Q: The target is phosphoheptose isomerase from Bacillota: MNIYNHIAQLIKRYPVLQGCESEIWSAFTNIRDSFRTGGMLLVCGNGGSGADSEHIVGELMKEFAIKRPLSDEMKEKLKNASLENGELLAEHLQGGLPAVTLTSNIALSTAFANDAVPELVFAQQVCGYGDDKSVLMGISTSGNSKNVIYAVETAKALGMKTVGMTGEKGGGLKELCDVCICVPAVATPNIQELHLPVYHTICMMLEEEFFG

The starting minibinder is: MKTLKDYFSPEILKILKAMFDKNGKPKKGFSAEIFAELVLARTGDEELYERLKKLVEEGKAELIFRKD

Structure prediction before any mutation:
């Protein structure tokens, strides 16, 4: 199977990540099983980890490393739905995996900052999107960001699987999440540098599982 | 019949063993299926996959990592 080769290549380029191999595999498996059952991936984080959440969703929602042509069934549905534009849609849309970032909702974020409890903005979106087939990924270099912790706690109450991405110390996310990928770094920039190749690898594994 | 040591270095076996607690139960975030699928993904050995999954489900994970 080609799926594991992505982890092997990650560790070849970043030997320090070998200690995370089992957690990376478990994170992939949980997200894969969610997508197989019709669930989705919700991703949250702050600052650079918020940018990481947008990056992950971008890699899942369209072609990343391989071609993702639509299925013949979906192409036919598009052609039947629009005599005028169905061919354009069928030819140029790409296979996507269901993911959303909780970081980028400006209207909700400003409303919560002005009118409600700012630290609950991610948890509020878990209430809106979440179900027991879906996965929440919480990204926090310290593992202790309150708005991420609240989102994870809310996801657990909904029966969601939870995946953390943190630094060496793990923080509260290590204890709360079903799976926590604790990269071997302490300073925020160094942690985020190691998060990127980890989530690229997970995205390639998911892409290959569903489109390979 | 192949075993894990036929496929993996001692260093990788240590990493695989770390998926289990001292009582041979999968640690939080792991399961018999997750472990066995990882082995299948790395080896392509379906007979080994089925055998390992059964051993973990039966609480016999210690037999998987014995030196003999």
């Amino acid at each position: 199977m080609n799926i594991y080769n992505h982890i092997a290549q990650l560790i070849k380029r970043y030997p320090v990540l070998q200690g995370c191999e089992s957690e990376i595999w478990s994170a992939f498996t949980n997200i894969r099983d969610s997508f197989r059952t019709g669930g989705m991936l919700l991703v949250c984080g702050n600052g650079g980890s918020g940018a990481d959440s947008e990056h992950i969703v971008g890699e899942l929602m369209k072609e990343f490393a391989i071609k993702r042509p639509l299925s013949d069934e979906m192409k036919e549905k598009l052609k039947n739905a629009s005599l005028e534009n169905g061919e354009l849609l069928a030819e140029h849309l790409q296979g996507g995996l269901p993911a959303v970032t909780l970081t980028s909702n400006i209207a909700l974020s400003t409303a919560f900052a002005n009118d409600a409890v700012p630290e609950l903005v991610f948890a509020q979106q878990v209430c809106g999107y979440g179900d027991d087939k879906s996965v929440l990924m919480g990204i926090s270099t310290s593992g202790n960001s309150k708005n991420v912790i609240y989102a994870v706690e809310t996801a657990k109450a909904l029966g969601m699987k939870t995946v953390g991405m943190t630094g060496e110390k793990g923080g509260g996310l290590k204890e709360l999440c079903d799976v926590c990928i604790c990269v071997p770094a302490v300073a925020t920039p160094n942690i985020q540098e190691l998060h990127l190749p980890v989530y690229h690898t997970i995205c390639m594994m998911l892409e290959e599982e569903f489109f390979g | 019949m192949k075993t894990l040591k036929d496929y993996f270095s001692p260093e990788i076996l240590k990493i695989l063993k770390a998926m289990f607690d001292k009582n041979g139960k999968p640690k939080k975030g792991f399961s018999a299926e997750i472990f066995a699928e990882l082995v299948l993904a790395r080896t392509g050995d379906e007979e080994l996959y089925e055998r390992l999954k059964k051993l973990v489900e039966e609480g016999k994970a210690e037999l998987i990592f014995r030196k003999d």

A: Every structure and binding outcome here comes from computation, not from experiment.

Q: In the binder's loop, F30 rests against the target's S22, E23 and S26. What does F30→R do?

A: It is predicted to weaken binding greatly, and the candidate has no reliable placement on the target. A flexible, charged arginine probably cannot cover this stretch of helix as the flat ring does.

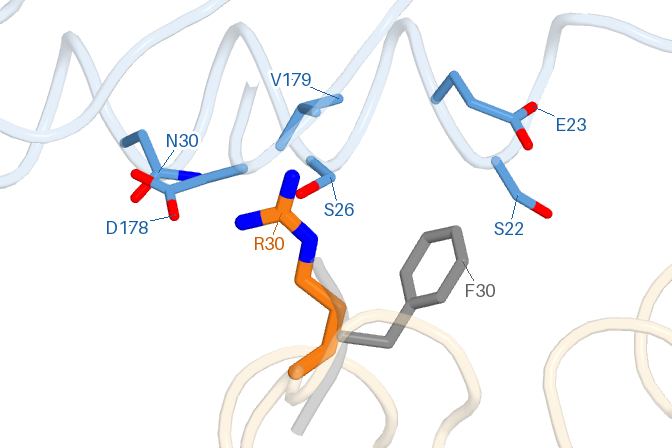
F30→R is overlaid on the earlier pose near target S22, E23 and S26, with the old side chain gray, the new one orange and target residues blue. Dashes in these pictures mark polar contacts in a single prediction; the description keeps to bonds found in a majority of the models.

Q: E37, in the binder's second helix, forms a salt bridge with target R32. What about E37→D?

A: Computed binding goes down sharply, leaving the pose uncertain. Aspartate keeps the charge but is one carbon shorter, so reach may matter here.

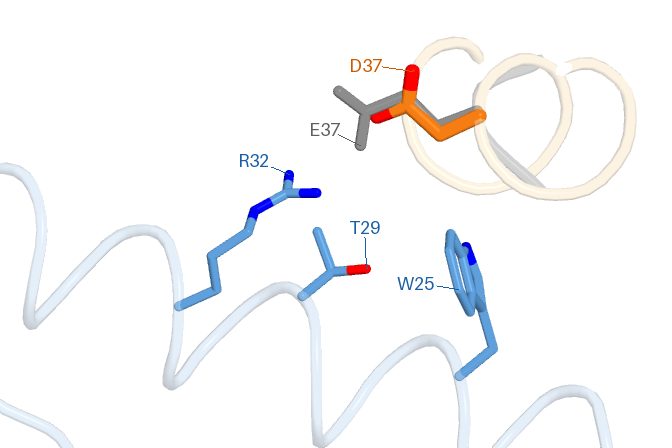
E37→D is laid onto the earlier pose beside target W25, T29 and R32.

Q: What if F30→E replaces the ring lying on target S22, E23 and S26?

A: The predicted effect is strongly negative, and no convincing complex emerges. Glutamate gives up the nonpolar surface and may also be repelled by the target's E23.

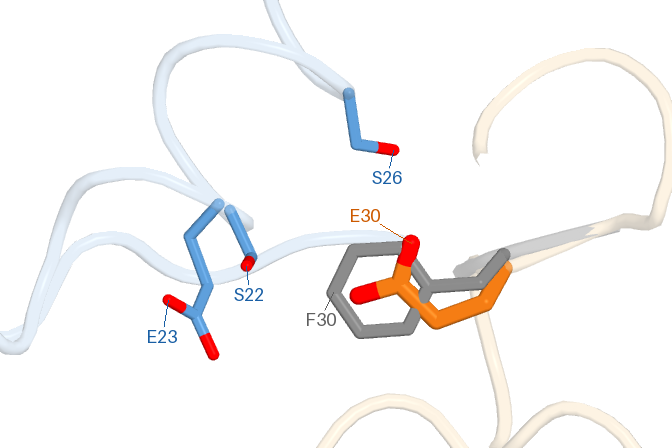
F30→E appears on the earlier pose with target S22, E23 and S26.

Q: How does E37→M fare in place of the salt bridge to target R32?

A: It is predicted to destabilize the complex severely, with no dependable pose. Methionine has a similar length but no charge, which suggests that reach alone is insufficient.

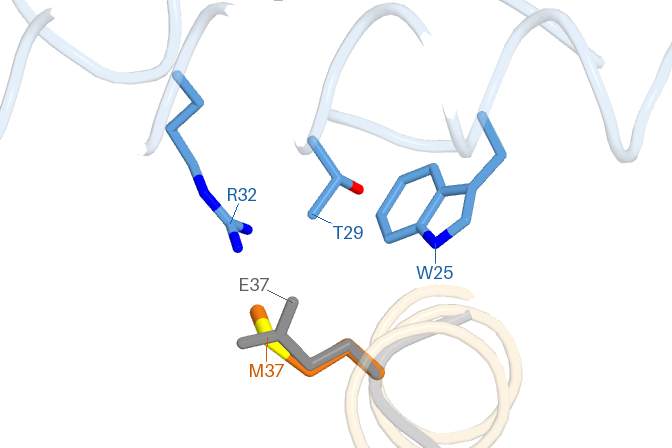
E37→M is superimposed on the earlier pose near target W25, T29 and R32.

Q: And E37→W, putting an aromatic ring where the partner of target R32 sits?

A: Computed binding drops a long way, and the new contacts cannot be assigned with confidence. Tryptophan cannot form the salt bridge, and its bulk may be hard to accommodate.

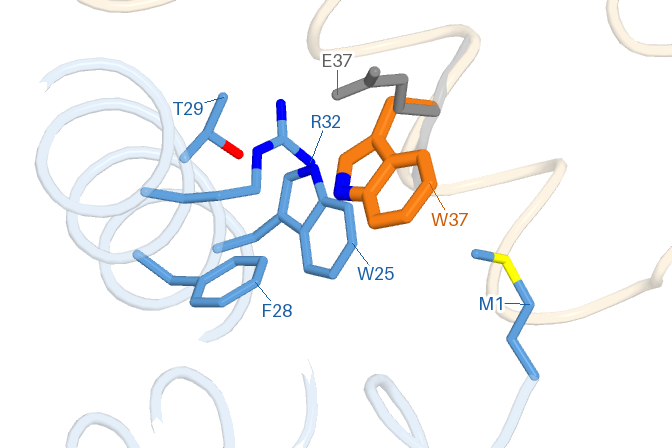
E37→W is set on the earlier pose among target W25, F28, T29 and R32.

Q: L38, also in the binder's second helix, nestles against target Y4 and W25. What happens with L38→I?

A: This substitution is predicted to weaken binding markedly, and the binder finds no clear position. Isoleucine is also hydrophobic but branches closer to the backbone, so the two aromatic residues probably need leucine's particular shape.

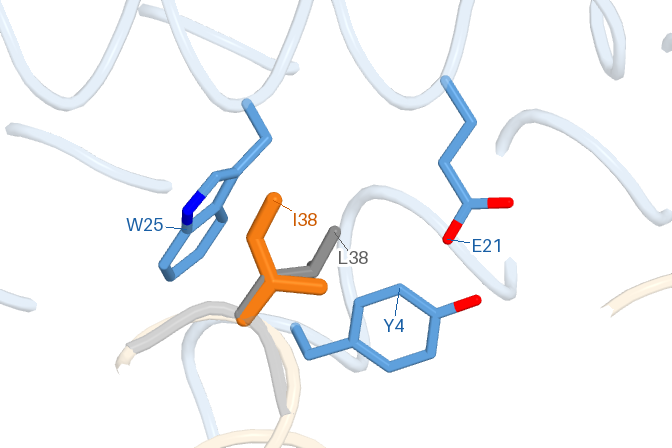
L38→I is overlaid on the earlier pose beside target Y4, E21 and W25.

Q: L16, in the binder's first helix, makes no consistent contact with the target. What does L16→Y give?

A: It is predicted to strengthen binding, so this candidate becomes the template for further substitutions. Y16 has no lasting target contact either, while binder I15 loses its packing on target Q18, and binder I34 on target T29. The contacts do not explain the gain.

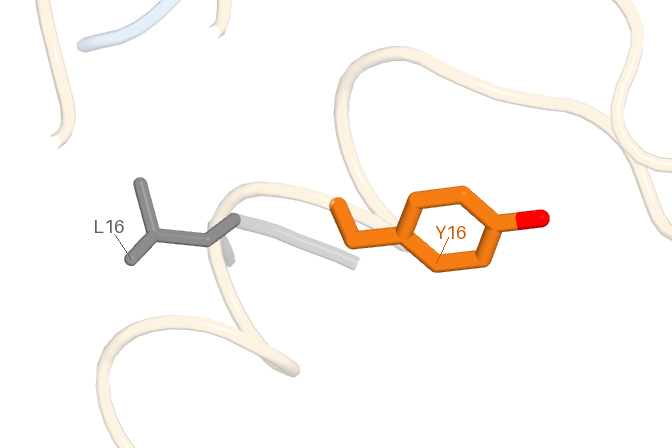
L16→Y is shown with no target residue close enough to draw.

Q: In this template, binder E37 leans on target W25 as well as pairing with R32. What about E37→R?

A: The predicted effect is large and negative, with no trustworthy pose. Reversing the charge probably sets up repulsion with target R32. Together, the substitutions here suggest a need for both glutamate's charge and its length.

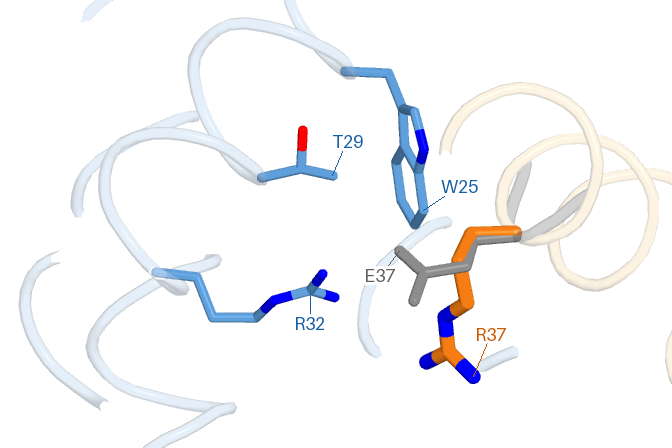
E37→R is placed on the earlier pose with target W25, T29 and R32.

Q: E33, in the binder's second helix, has no regular partner on the target. How does E33→K do?

A: Computed binding is essentially unchanged, and the template keeps E33. The lysine does not engage the target either, which may be why this charge reversal is tolerated.

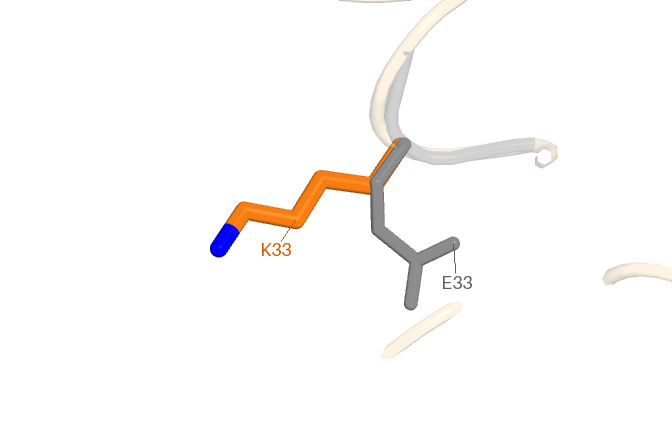
E33→K is shown without target residues, as none lies near enough.

Q: A18, in the binder's first helix, only grazes target S22. What follows from A18→N?

A: Computed binding goes up substantially, and the template now carries L16→Y/A18→N. N18 itself holds no steady contact with the target, but binder I12 and I15 gain packing against target Q18, and binder Y16 gains a hydrogen bond to target E21. The benefit seems indirect, perhaps through a better seating of the first helix.

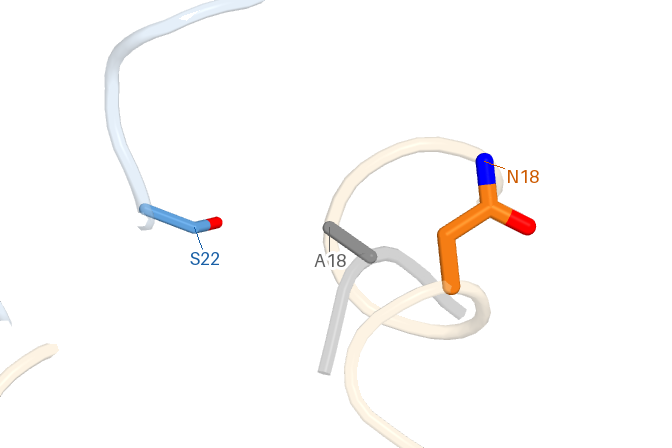
A18→N is shown next to target S22.

Q: Its neighbour in the binder, M19, lies against target S22. What does M19→A do?

A: It is predicted to destabilize the complex considerably. Alanine makes no stable target contact, and binder F30 loses its packing against target E23. Methionine probably fills a space that a methyl group cannot, and may help position the loop's ring.

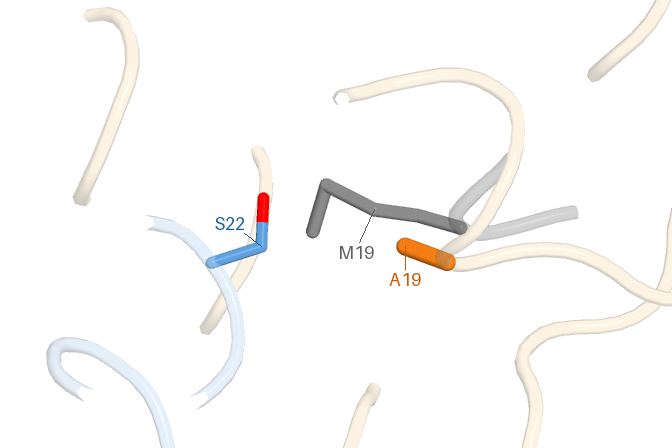
M19→A is shown alongside target S22.

Q: Binder Y16 now both packs against target E21 and hydrogen-bonds to it. What is the effect of Y16→D?

A: Computed binding falls steeply. D16 does not engage the target, binder I12 and I15 come away from target Q18, and binder K28 loses its packing on target D178. Aspartate likely lacks the reach and the hydrogen-bond donor that suit target E21, and their like charges may repel.

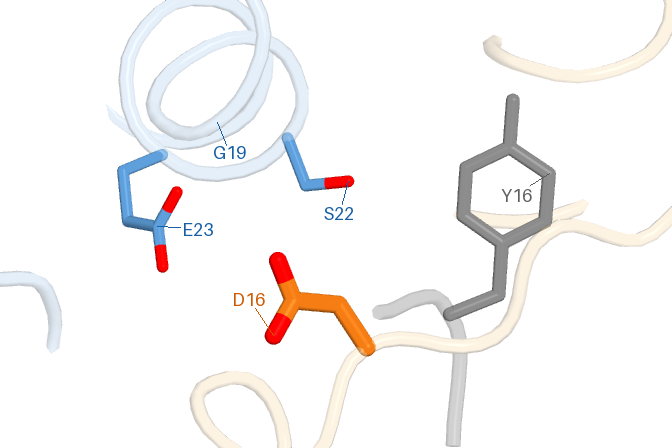
Y16→D is shown near target G19, S22 and E23, with the old binder laid onto the new pose.

Q: What about M19→Y, at the methionine touching target S22?

A: The predicted effect is heavily negative, and the binder's placement becomes uncertain. A rigid ring may not fit where methionine can bend. With alanine also disfavored, the position seems to need both length and flexibility.

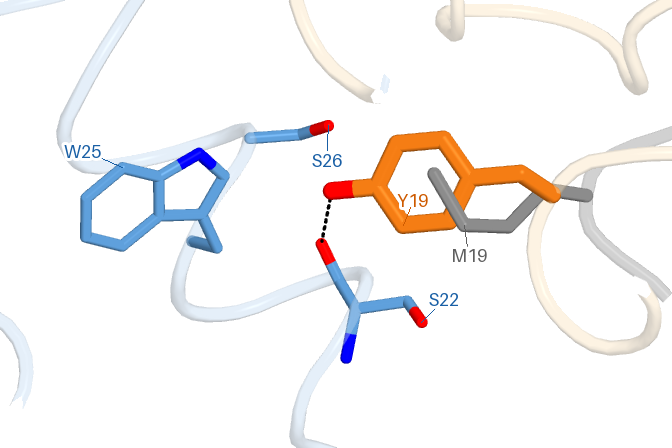
M19→Y is shown with target S22, W25 and S26.

Q: Y16→T swaps the tyrosine bonded to target E21 for another hydroxyl-bearing residue. How does it compare?

A: It is predicted to weaken binding greatly. T16 has no persistent target contact, and binder I15 loses touch with target Q18. Threonine's hydroxyl probably sits too near the backbone to stand in for tyrosine's.

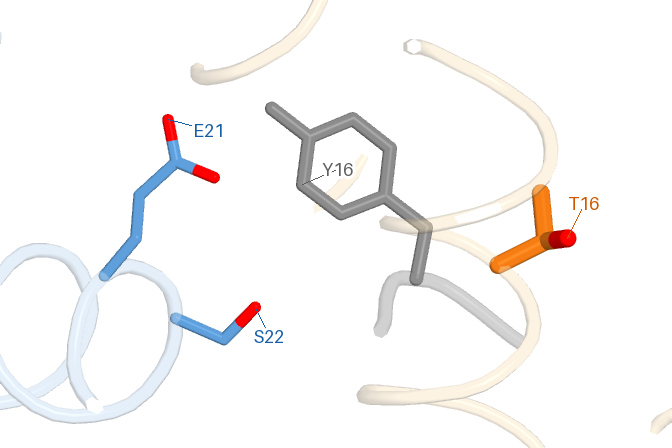
Y16→T is shown beside target E21 and S22.

Q: What does F30→S do where the binder's ring covers target S22, E23 and S26?

A: Computed binding goes far down. The pose shifts, with serine making no firm contact. Binder K28 loses its hydrogen bond to the backbone of target C177, and binder G29 loses its backbone hydrogen bonds to target S26 and D178. With arginine and glutamate also disfavored, the phenyl ring appears to anchor the loop.

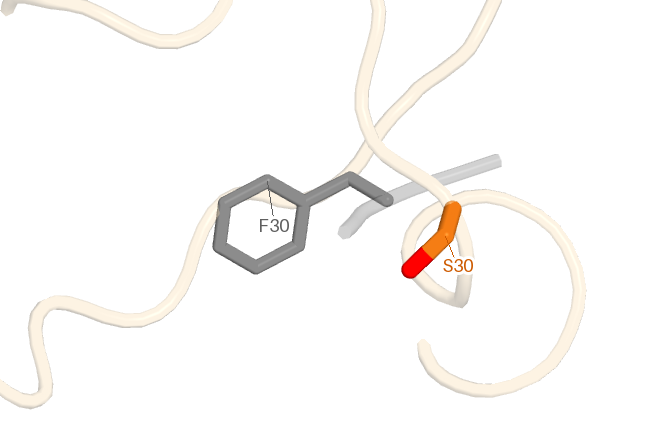
F30→S is shown with the old binder laid onto the new pose and no target residue near enough to draw.

Q: I15, in the binder's first helix, sits against target Q18. What happens with I15→M?

A: The substitution is predicted to destabilize the complex strongly. M15 merely brushes target S22, binder I12 leaves target Q18, and binder Y16 loses both its hydrogen bond and its packing with target E21. Isoleucine's compact, branched shape may keep this helix aligned on the target.

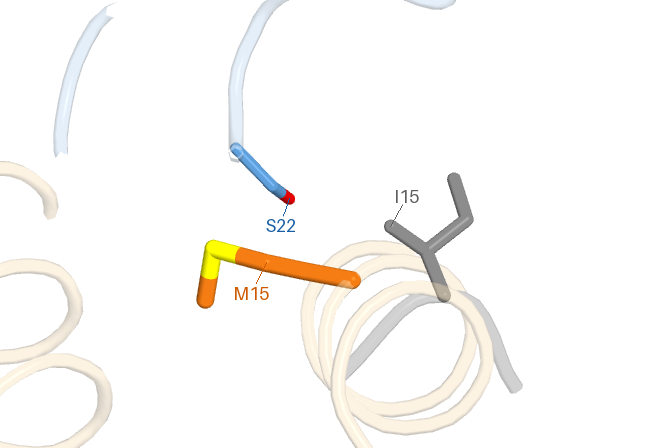
I15→M is shown near target S22, with the old binder overlaid on the new pose.

Q: Which candidate comes out best overall?

A: The template carrying L16→Y/A18→N, which is predicted to bind far better than the starting design and has a confidently modelled interface.

Its sequence is: MKTLKDYFSPEILKIYKNMFDKNGKPKKGFSAEIFAELVLARTGDEELYERLKKLVEEGKAELIFRKD

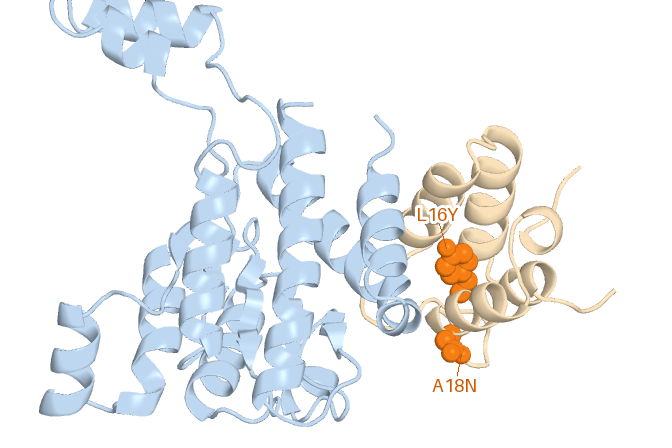
The whole final complex is shown with the target pale blue, the binder pale orange and the L16→Y/A18→N side chains as orange spheres.

Q: What does this target want from a binder?

A: The predictions favor three cooperating patches. In the binder's loop, they favor phenylalanine at 30, lying across target S22, E23 and S26. Beside it, binder K28 hydrogen-bonds to the backbone of target E175 and C177, and the backbone of binder G29 to target S26 and D178, though no candidate varies those two binder positions.

In the second helix, they favor glutamate at 37 for the salt bridge to target R32, and leucine at 38 against target Y4 and W25. Binder I34, A41 and R42, also unvaried, complete this patch, with R42 forming a salt bridge to target E21.

In the first helix, they favor isoleucine at 15, joining binder I12 on target Q18, and a flexible methionine at 19 against target S22. Tyrosine at 16 supplies a long-reaching hydrogen-bond donor for target E21 once asparagine is at 18, so positions with little initial contact are worth exploring.

The predictions argue against charged or small polar residues at 30, a shorter, neutral or positive side chain at 37, short polar residues at 16, and a tiny or aromatic residue at 19. Even the conservative L38→I and I15→M carry large predicted costs, suggesting that this surface needs the matching shape as well as the matching chemistry.